# A minibinder interface on the bacterial RNA-binding protein KhpA

The only tyrosine in this KhpA sequence lay at one edge of the binding site, beside a hydrophobic surface formed by helices and bordered by charged residues. A 92-residue minibinder was modelled against this site. None of the binders was made or assayed, so all structures and effects on binding are predictions.

Target sequence: MSHNKHNDDSDLTGLVEYIAKSLVDDPTQVKVRRRDSNNAVILELKVAPQDTGRIIGKGGRVANAIRNLLRVGESDSRSKRVILKIQ

Starting binder: MKKKLKKLFKDPNYEKKIKKSVKKSLKKLKKKDPKAYKYFKKIAKKYKSGDAYLLITFGIIFLINPELPPDMKKEILRIFKRMGELGEEILQ

Here is the predicted structure of the unmutated complex.
Amino acid sequence: MSHNKHNDDSDLTGLVEYIAKSLVDDPTQVKVRRRDSNNAVILELKVAPQDTGRIIGKGGRVANAIRNLLRVGESDSRSKRVILKIQ
Amino acid sequence: MKKKLKKLFKDPNYEKKIKKSVKKSLKKLKKKDPKAYKYFKKIAKKYKSGDAYLLITFGIIFLINPELPPDMKKEILRIFKRMGELGEEILQ
């Protein structure tokens, strides 16, 4: 797990990875990449093709729950927003 | 833990069952971590939406997992402490 040296002590990348591995059939294909932009931190989640539906869930409920955890877990109002992209 | 979450997400009666799931999960949390139980109980009374109940259920299910890595436990507790400070409007 890499250190986040920017403006917080949180490990939201590791959290997304942990949650995804708990939900999928093939945890060995779970990858999370962090990319920074001007106004956002983008977490790109890749899972095995057979697991994409599990990560999205019926009506998007699973993906939305993960996104809500990230919204709550963002640093205070001066922190960049965290965006989850599911590949 | 994985199997329990998958069953909940597939159920067509999801909203009725998520509220029941929060109550069941809180009961288990009370035995495992009474301090966290008191905190999550207050959060569960504050929030009224199915989306909030889902988040609460997530947090509890992970916290009662004996294989939860310590760094993930710390992160989950930080998130839910912050959730207790915020309102439902933060959720989508």
């Amino acid at each position: 797990m890499s250190h986040n040296k920017h403006n917080d002590d949180s490990d939201l990348t590791g959290l997304v990875e942990y949650i995804a591995k708990s939900l999928v059939d093939d945890p060995t294909q779970v990858k999370v990449r962090r990319r920074d932009s001007n106004n956002a931190v983008i977490l790109e989640l890749k899972v095995a093709p057979q697991d994409t539906g599990r990560i999205i869930g019926k009506g998007g409920r699973v993906a939305n729950a993960i996104r809500n955890l990230l919204r709550v877990g963002e640093s205070d109002s001066r922190s960049k927003r965290v965006i989850l992209k599911i590949q | 833990m994985k199997k329990k979450l998958k069953k909940l997400f597939k159920d067509p009666n999801y909203e009725k069952k998520i509220k029941k799931s929060v109550k069941k999960s809180l009961k288990k949390l009370k035995k495992k971590d009474p301090k966290a139980y008191k905190y999550f109980k207050k959060i569960a009374k504050k929030y009224k939406s199915g989306d909030a109940y889902l988040l609460i259920t997530f947090g509890i299910i992970f916290l009662i997992n004996p294989e939860l890595p310590p760094d993930m436990k710390k992160e989950i507790l930080r998130i839910f402490k912050r959730m207790g400070e915020l309102g439902e409007e933060i959720l989508q």

Initially, binder Phe62, Asn65, Leu68, Pro69 and Met72 surrounded that tyrosine, Tyr18. The binder's helix 4 crossed target Ala65 and Leu69, helix 5 reached Val72 and Gly73, helix 1 lay near Leu23, and the C-terminal tail ran past Asn68 and Arg71. A script chose the mutations, all in the binder. Each design was built on and compared with the template, meaning the best design up to that point.

## Helix 5 and neighbouring contacts

Design 1, R82Q/I90T, was expected to reduce affinity greatly. Binder Gln82 still touched target Val72 but lacked the arginine's hydrogen bond to the Ser75 backbone. In the tail, Thr90 only grazed target Arg71, against which the isoleucine had packed and formed a backbone hydrogen bond. Binder Gln92 also lost its bond to target Asn64, suggesting a looser tail.

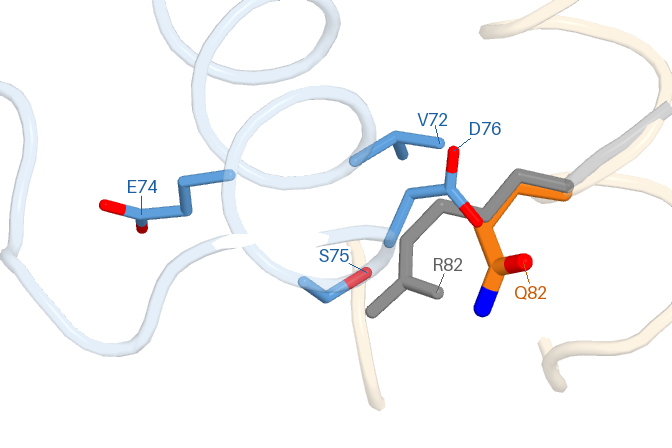
R82Q near target Val72, Ser75 and Asp76, with the old side chain in gray, the new one in orange and target residues in blue. Each close-up shows one of several predicted models, with close polar atoms joined by dashes; a bond that most other predictions lack is treated as absent in the text.

Design 2, L54W/M72F, ranked far worse and could not be placed reliably on the target. Binder Leu54 had rested on target Ala65, and Met72 on Gly14, Leu15 and Tyr18. Either aromatic replacement may have been too bulky for such close approaches.

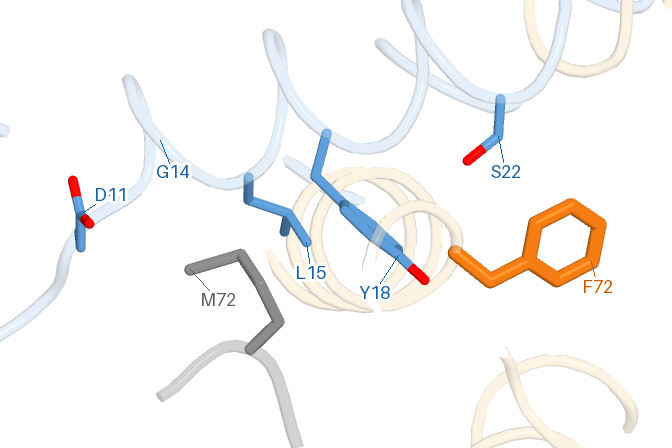
M72F near target Gly14, Leu15 and Tyr18, with the variant laid onto the earlier pose.

Y14Q/E75Y, design 3, was predicted to be very harmful, and its binding mode was uncertain. It removed the helix 2 ring that had leaned on target Arg61, and put a ring in helix 5 where glutamate had met target Ser10, Asp11 and Leu15. The two effects could not be separated.

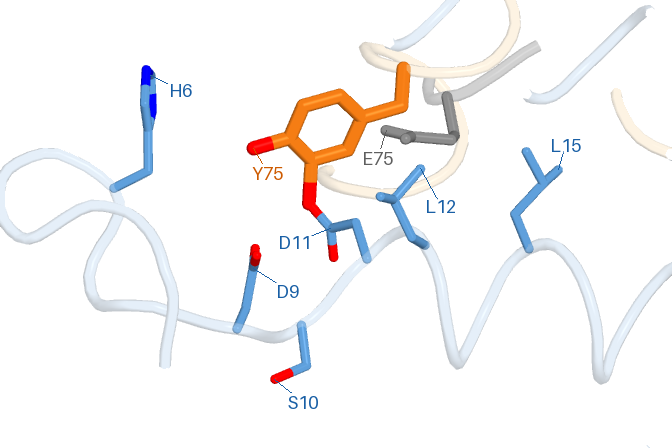
E75Y with target Ser10, Asp11, Leu12 and Leu15.

With L68M/M72F in design 4, predicted binding was sharply reduced. Binder Met68 did not keep the leucine's contact with target Tyr18, and Phe72 touched only Gly14, giving up Leu15 and Tyr18. New contacts from binder Lys6 to target Leu23 and Val24 apparently did not compensate for the thinner packing around the tyrosine.

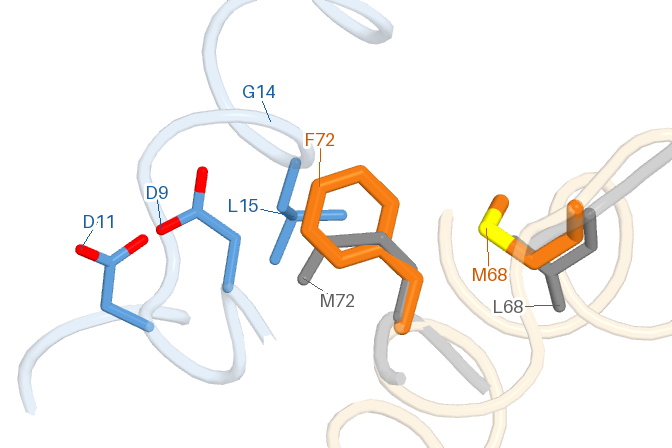
L68M/M72F near target Asp11, Gly14 and Leu15, with the old binder laid onto the new pose.

## Helix 4 and the central surface

Design 5, K10F/L55M, was expected to enhance affinity and became the template. In helix 1, Lys10 had made no lasting contact, whereas Phe10 lay against target Gly53 and Arg54. A glycine leaves room for a ring, and an arginine offers a flat surface to cover. Binder Met55 kept the leucine's contacts with target Ala65, Asn68 and Leu69. The new packing pointed to Phe10 as the source of the gain, although neither mutation was tried alone.

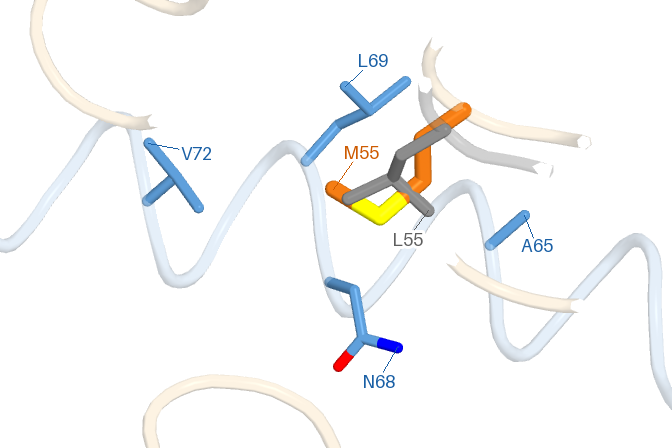
L55M with target Ala65, Asn68, Leu69 and Val72.

Design 6 carried P12W/M55Y and ranked much worse. Binder Tyr55 hydrogen-bonded to target Asn68 but no longer reached Leu69, and neighbouring Leu54 left target Ala65. Binder Asp51 exchanged its bond to target Asn64 for a salt bridge with Arg61. The ring probably disturbed the seating of helix 4, while Trp12 found no partner where the loop proline had brushed target Lys58.

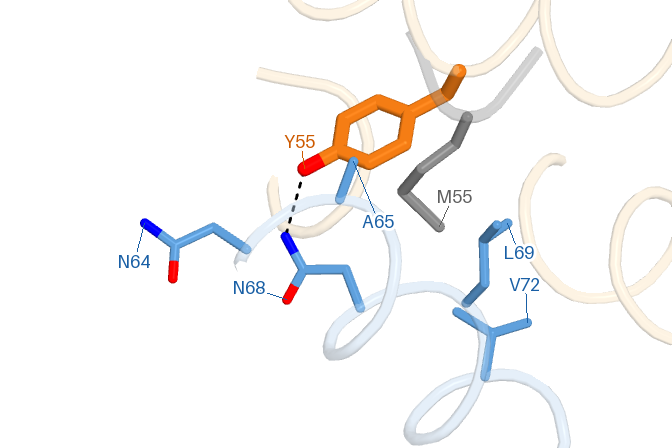
M55Y with target Asn64, Ala65, Asn68 and Leu69.

Predicted binding was also much reduced by M55I/R78H in design 7. Binder Ile55 touched the same target residues as methionine, so its contacts explained little. Binder Arg78 had packed against target Gly73, hydrogen-bonded to its backbone and formed a salt bridge with Asp76. The shorter histidine managed only a hydrogen bond to Asp76, a plausible cause of the decline.

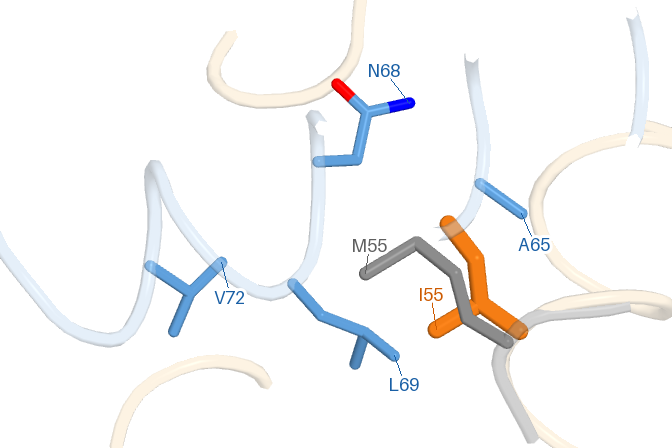
M55I with target Ala65, Asn68 and Leu69.

Design 8, F58R/E75F, was predicted to be severely harmful, leaving no trustworthy model of the complex. Binder Phe58 had bridged target Leu23 and Ala65, a nonpolar setting likely to suit arginine poorly. Phe75 relieved a like-charge pairing with target Asp11, but any benefit was not evident.

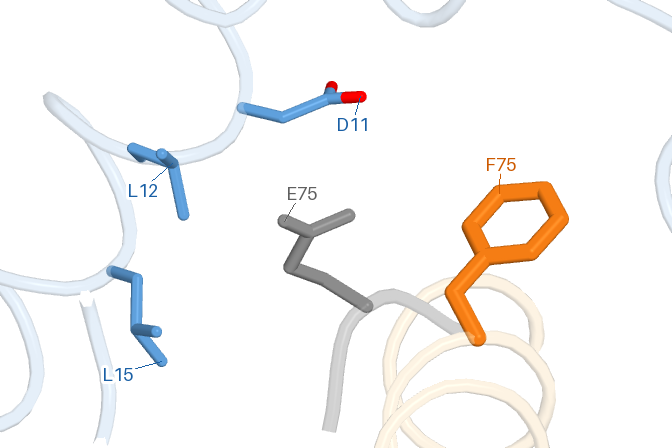
E75F near target Asp11, Leu12 and Leu15, with the variant laid onto the earlier pose.

## The tyrosine patch and the rim

Design 9, F10S/L68F, ranked worse. Binder Ser10 gave up the packing against target Gly53 and Arg54, consistent with a useful role for the ring. Phe68 reached target Leu15 as well as Tyr18, but binder Phe62 and Asn65 both lost hold of Tyr18, so the larger residue may have displaced its neighbours.

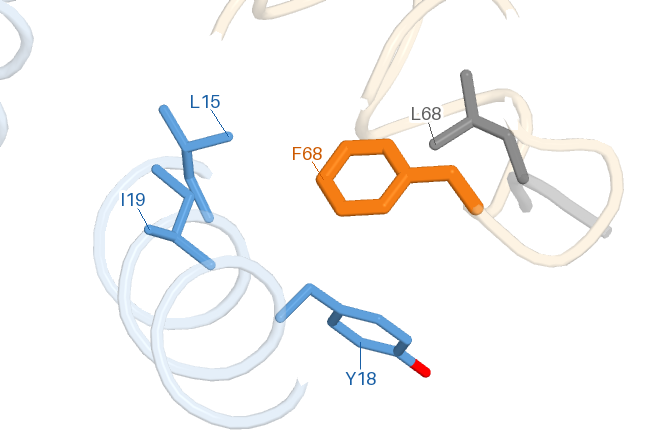
L68F with target Leu15, Tyr18 and Ile19.

F62V/R78E, design 10, was expected to reduce affinity. Binder Val62 still touched target Tyr18 and Ile19, and Phe58 gained contacts with target Ile19 and Ile66. Glu78, however, kept none of the arginine's interactions with target Gly73 and Asp76. Reversing the charge near an aspartate was a likely liability.

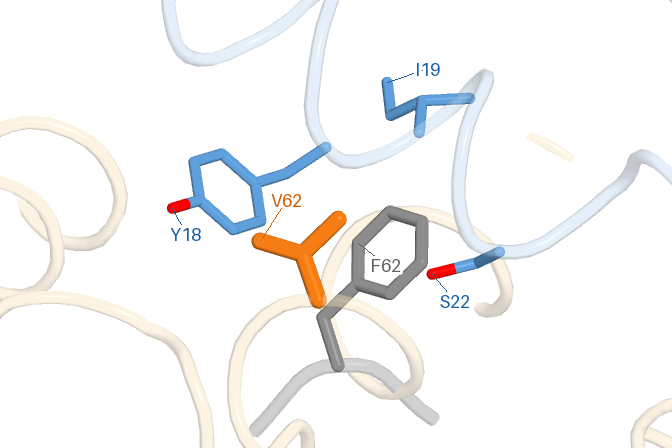
F62V with target Tyr18, Ile19 and Ser22.

For Y14E/L86Q in design 11, predicted binding was reduced and the binder shifted on the target. Binder Glu14 did not replace the tyrosine's contact with target Arg61, despite its complementary charge, and Gln86 lost the leucine's marginal contact with target Val72 and Ser75. Hydrogen bonds rearranged around binder Asp51, Arg82 and Gln92, making a single cause hard to identify.

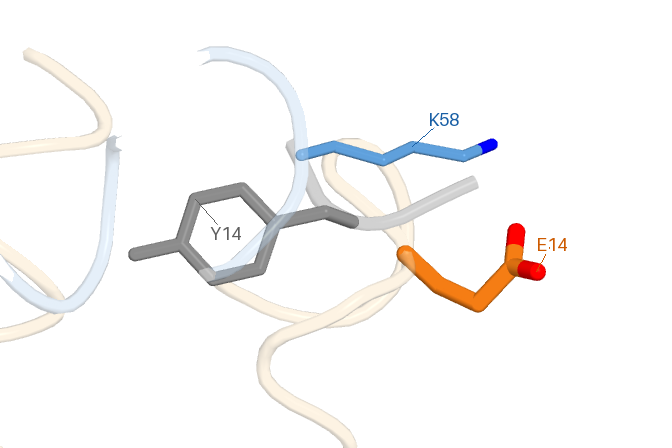
Y14E with target Lys58, with the old binder laid onto the new pose.

Design 12, M55N/L91Q, ranked far below the template. Binder Asn55 still met target Ala65 and Leu69, but neither it nor Gln91 touched Asn68, as both original side chains had. Binder Ile90 also left target Arg71. The polar replacements seemed to weaken the nonpolar packing that held helix 4 and the tail against the target.

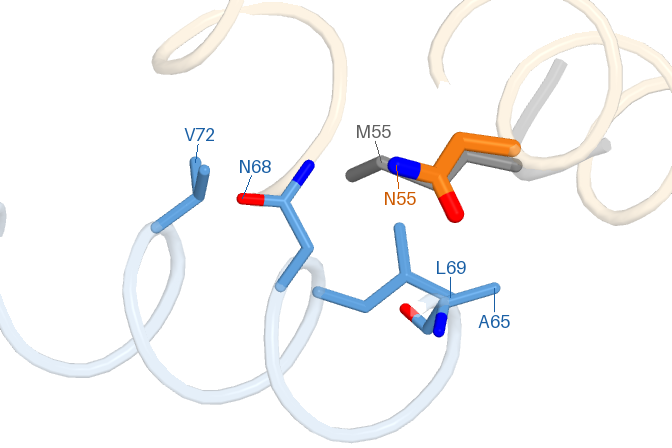
M55N with target Ala65, Asn68 and Leu69.

## Hydrophobic contacts and their polar borders

The conservative pair L5V/F80L in design 13 was predicted to be highly harmful, and the binder's position became uncertain. Binder Leu5 had only skimmed target Leu23 in this template, while Phe80 had rested on Leu69. Shrinking them may have left gaps at the interface or within the binder itself.

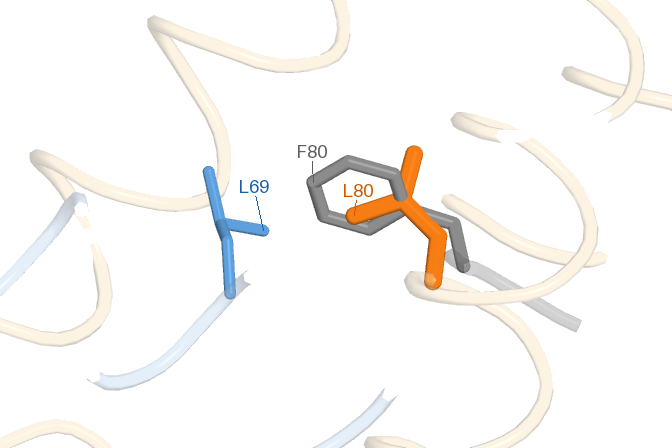
F80L with target Leu69.

Design 14, N65F/F80W, ranked much worse, again without a dependable binding mode. Phe65 could not supply the loop asparagine's hydrogen bond to target Tyr18, and Trp80 added bulk where phenylalanine had met target Leu69. Together with design 13, this hinted at a narrow size preference at binder position 80, though each design carried a second mutation.

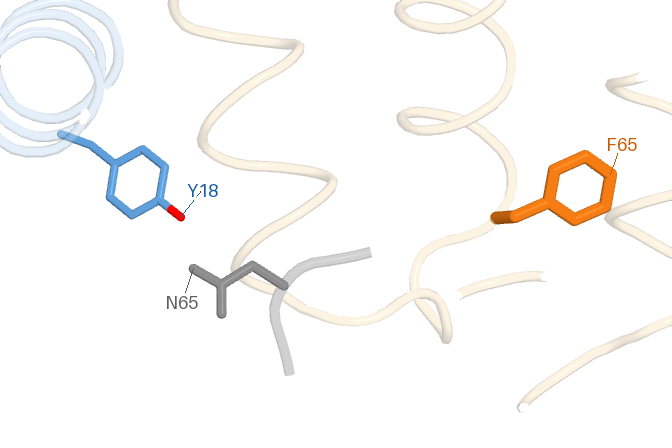
N65F near target Tyr18, with the variant laid onto the earlier pose.

D51E/E75D, design 15, was expected to reduce affinity substantially despite preserving both charges. The longer binder Glu51 lost the hydrogen bond to target Asn64 and made only glancing contacts, while Asp75 remained close to the like-charged target Asp11. Binder Arg78 and Gln92 lost packing against target Gly73 and Arg71, respectively. These modest changes did not clearly explain so large a drop.

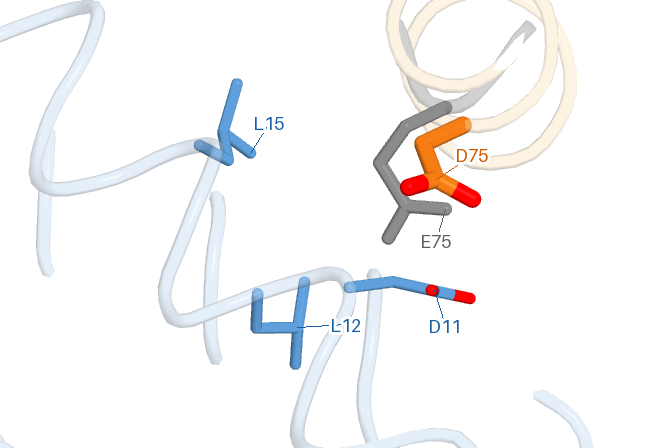
E75D with target Asp11, Leu12 and Leu15.

With F58I/L91A, design 16 ranked far worse and had no well-defined placement. Both side chains became smaller, one where the binder had spanned target Leu23 and Ala65, the other where its tail had covered Asn68. Hydrophobicity alone may not suffice at these positions without matching size and shape.

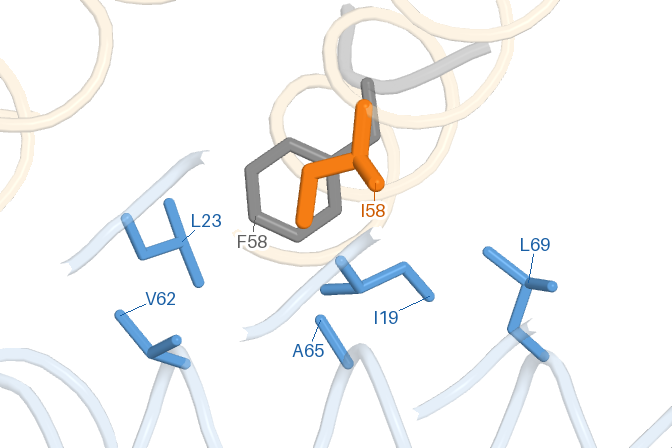
F58I with target Ile19, Leu23, Val62, Ala65 and Leu69.

Design 17, N65S/I90F, left predicted binding essentially unchanged, and the template was retained. Binder Ser65 lost the hydrogen bond to target Tyr18. Phe90 kept the contacts with target Arg71 and Val72, adding Ser75 and a backbone hydrogen bond to Arg71. Binder Asp51 and Gln92 lost their bonds to target Asn64 and Asn68, so gains and losses may have cancelled.

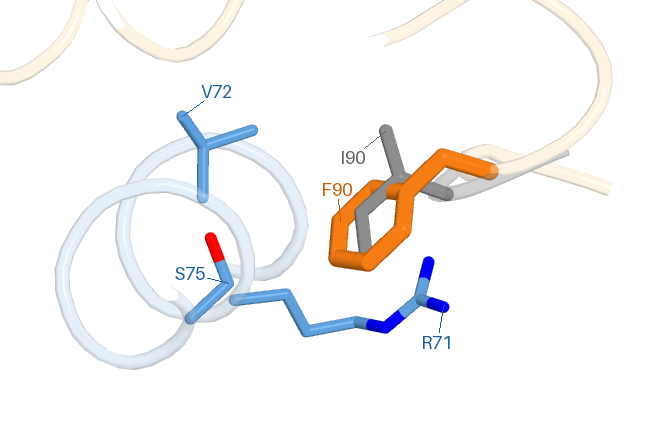
I90F with target Arg71, Val72 and Ser75.

I61A/M72I, design 18, was predicted to be helpful and was carried forward. Binder Ile72 touched target Leu15 and Tyr18, where methionine in this template had touched Gly14 and Leu15. Binder Phe62 also gained contact with target Ser22, and Lys6 with Leu23. A compact aliphatic residue seemed to suit position 72 better than phenylalanine had. Position 61 made no lasting target contact before or after, but an indirect contribution remained possible.

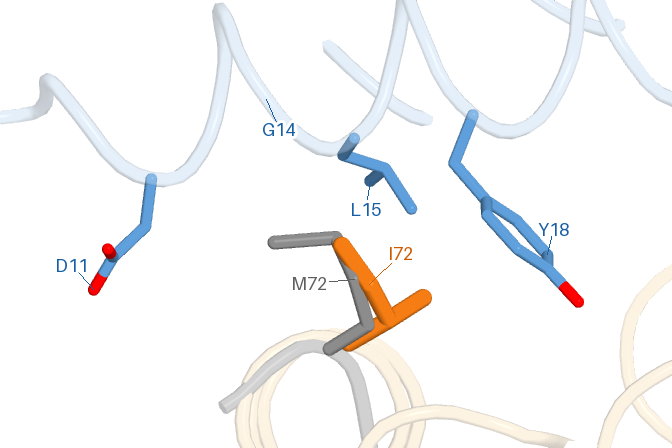
M72I with target Gly14, Leu15 and Tyr18.

## The interface as a whole

Design 18 was the best overall. It carried K10F/L55M/I61A/M72I, ranked better than the starting binder and had a confidently predicted interface.

Final binder: MKKKLKKLFFDPNYEKKIKKSVKKSLKKLKKKDPKAYKYFKKIAKKYKSGDAYLMITFGIAFLINPELPPDIKKEILRIFKRMGELGEEILQ

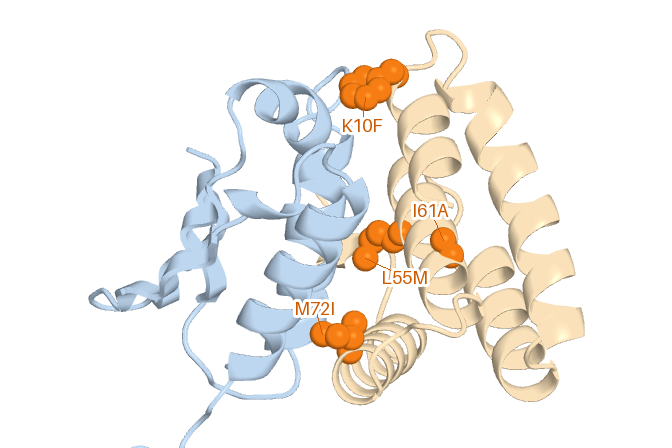
The final complex, with the target in pale blue, the binder in pale orange and side chains that differ from the start as orange spheres.

Because mutations came in pairs, preferences at single positions remained inferences. In the centre, the predictions favored closely fitted nonpolar side chains: binder Leu54, Phe58 and Phe80, with methionine or leucine at position 55, over target Leu23, Ala65 and Leu69. Around target Leu15 and Tyr18, they favored binder Phe62, Leu68 and an aliphatic residue such as Ile72.

At the rim, they favored aromatic rings against the target's arginines, with binder Phe10 on Gly53 and Arg54 and Tyr14 on Arg61. Binder Arg78 and Arg82 provided the reach to hydrogen-bond with target Gly73 and Ser75, and Arg78 also paired with Asp76. Large hydrophobic residues at binder positions 90 and 91 suited the target surface from Asn68 to Val72.

The predictions disfavored designs with aromatic bulk at binder positions 54, 55, 72 or 75, polar replacements at 55, 58 or 91, a resized Phe80, or the loss of either helix 5 arginine.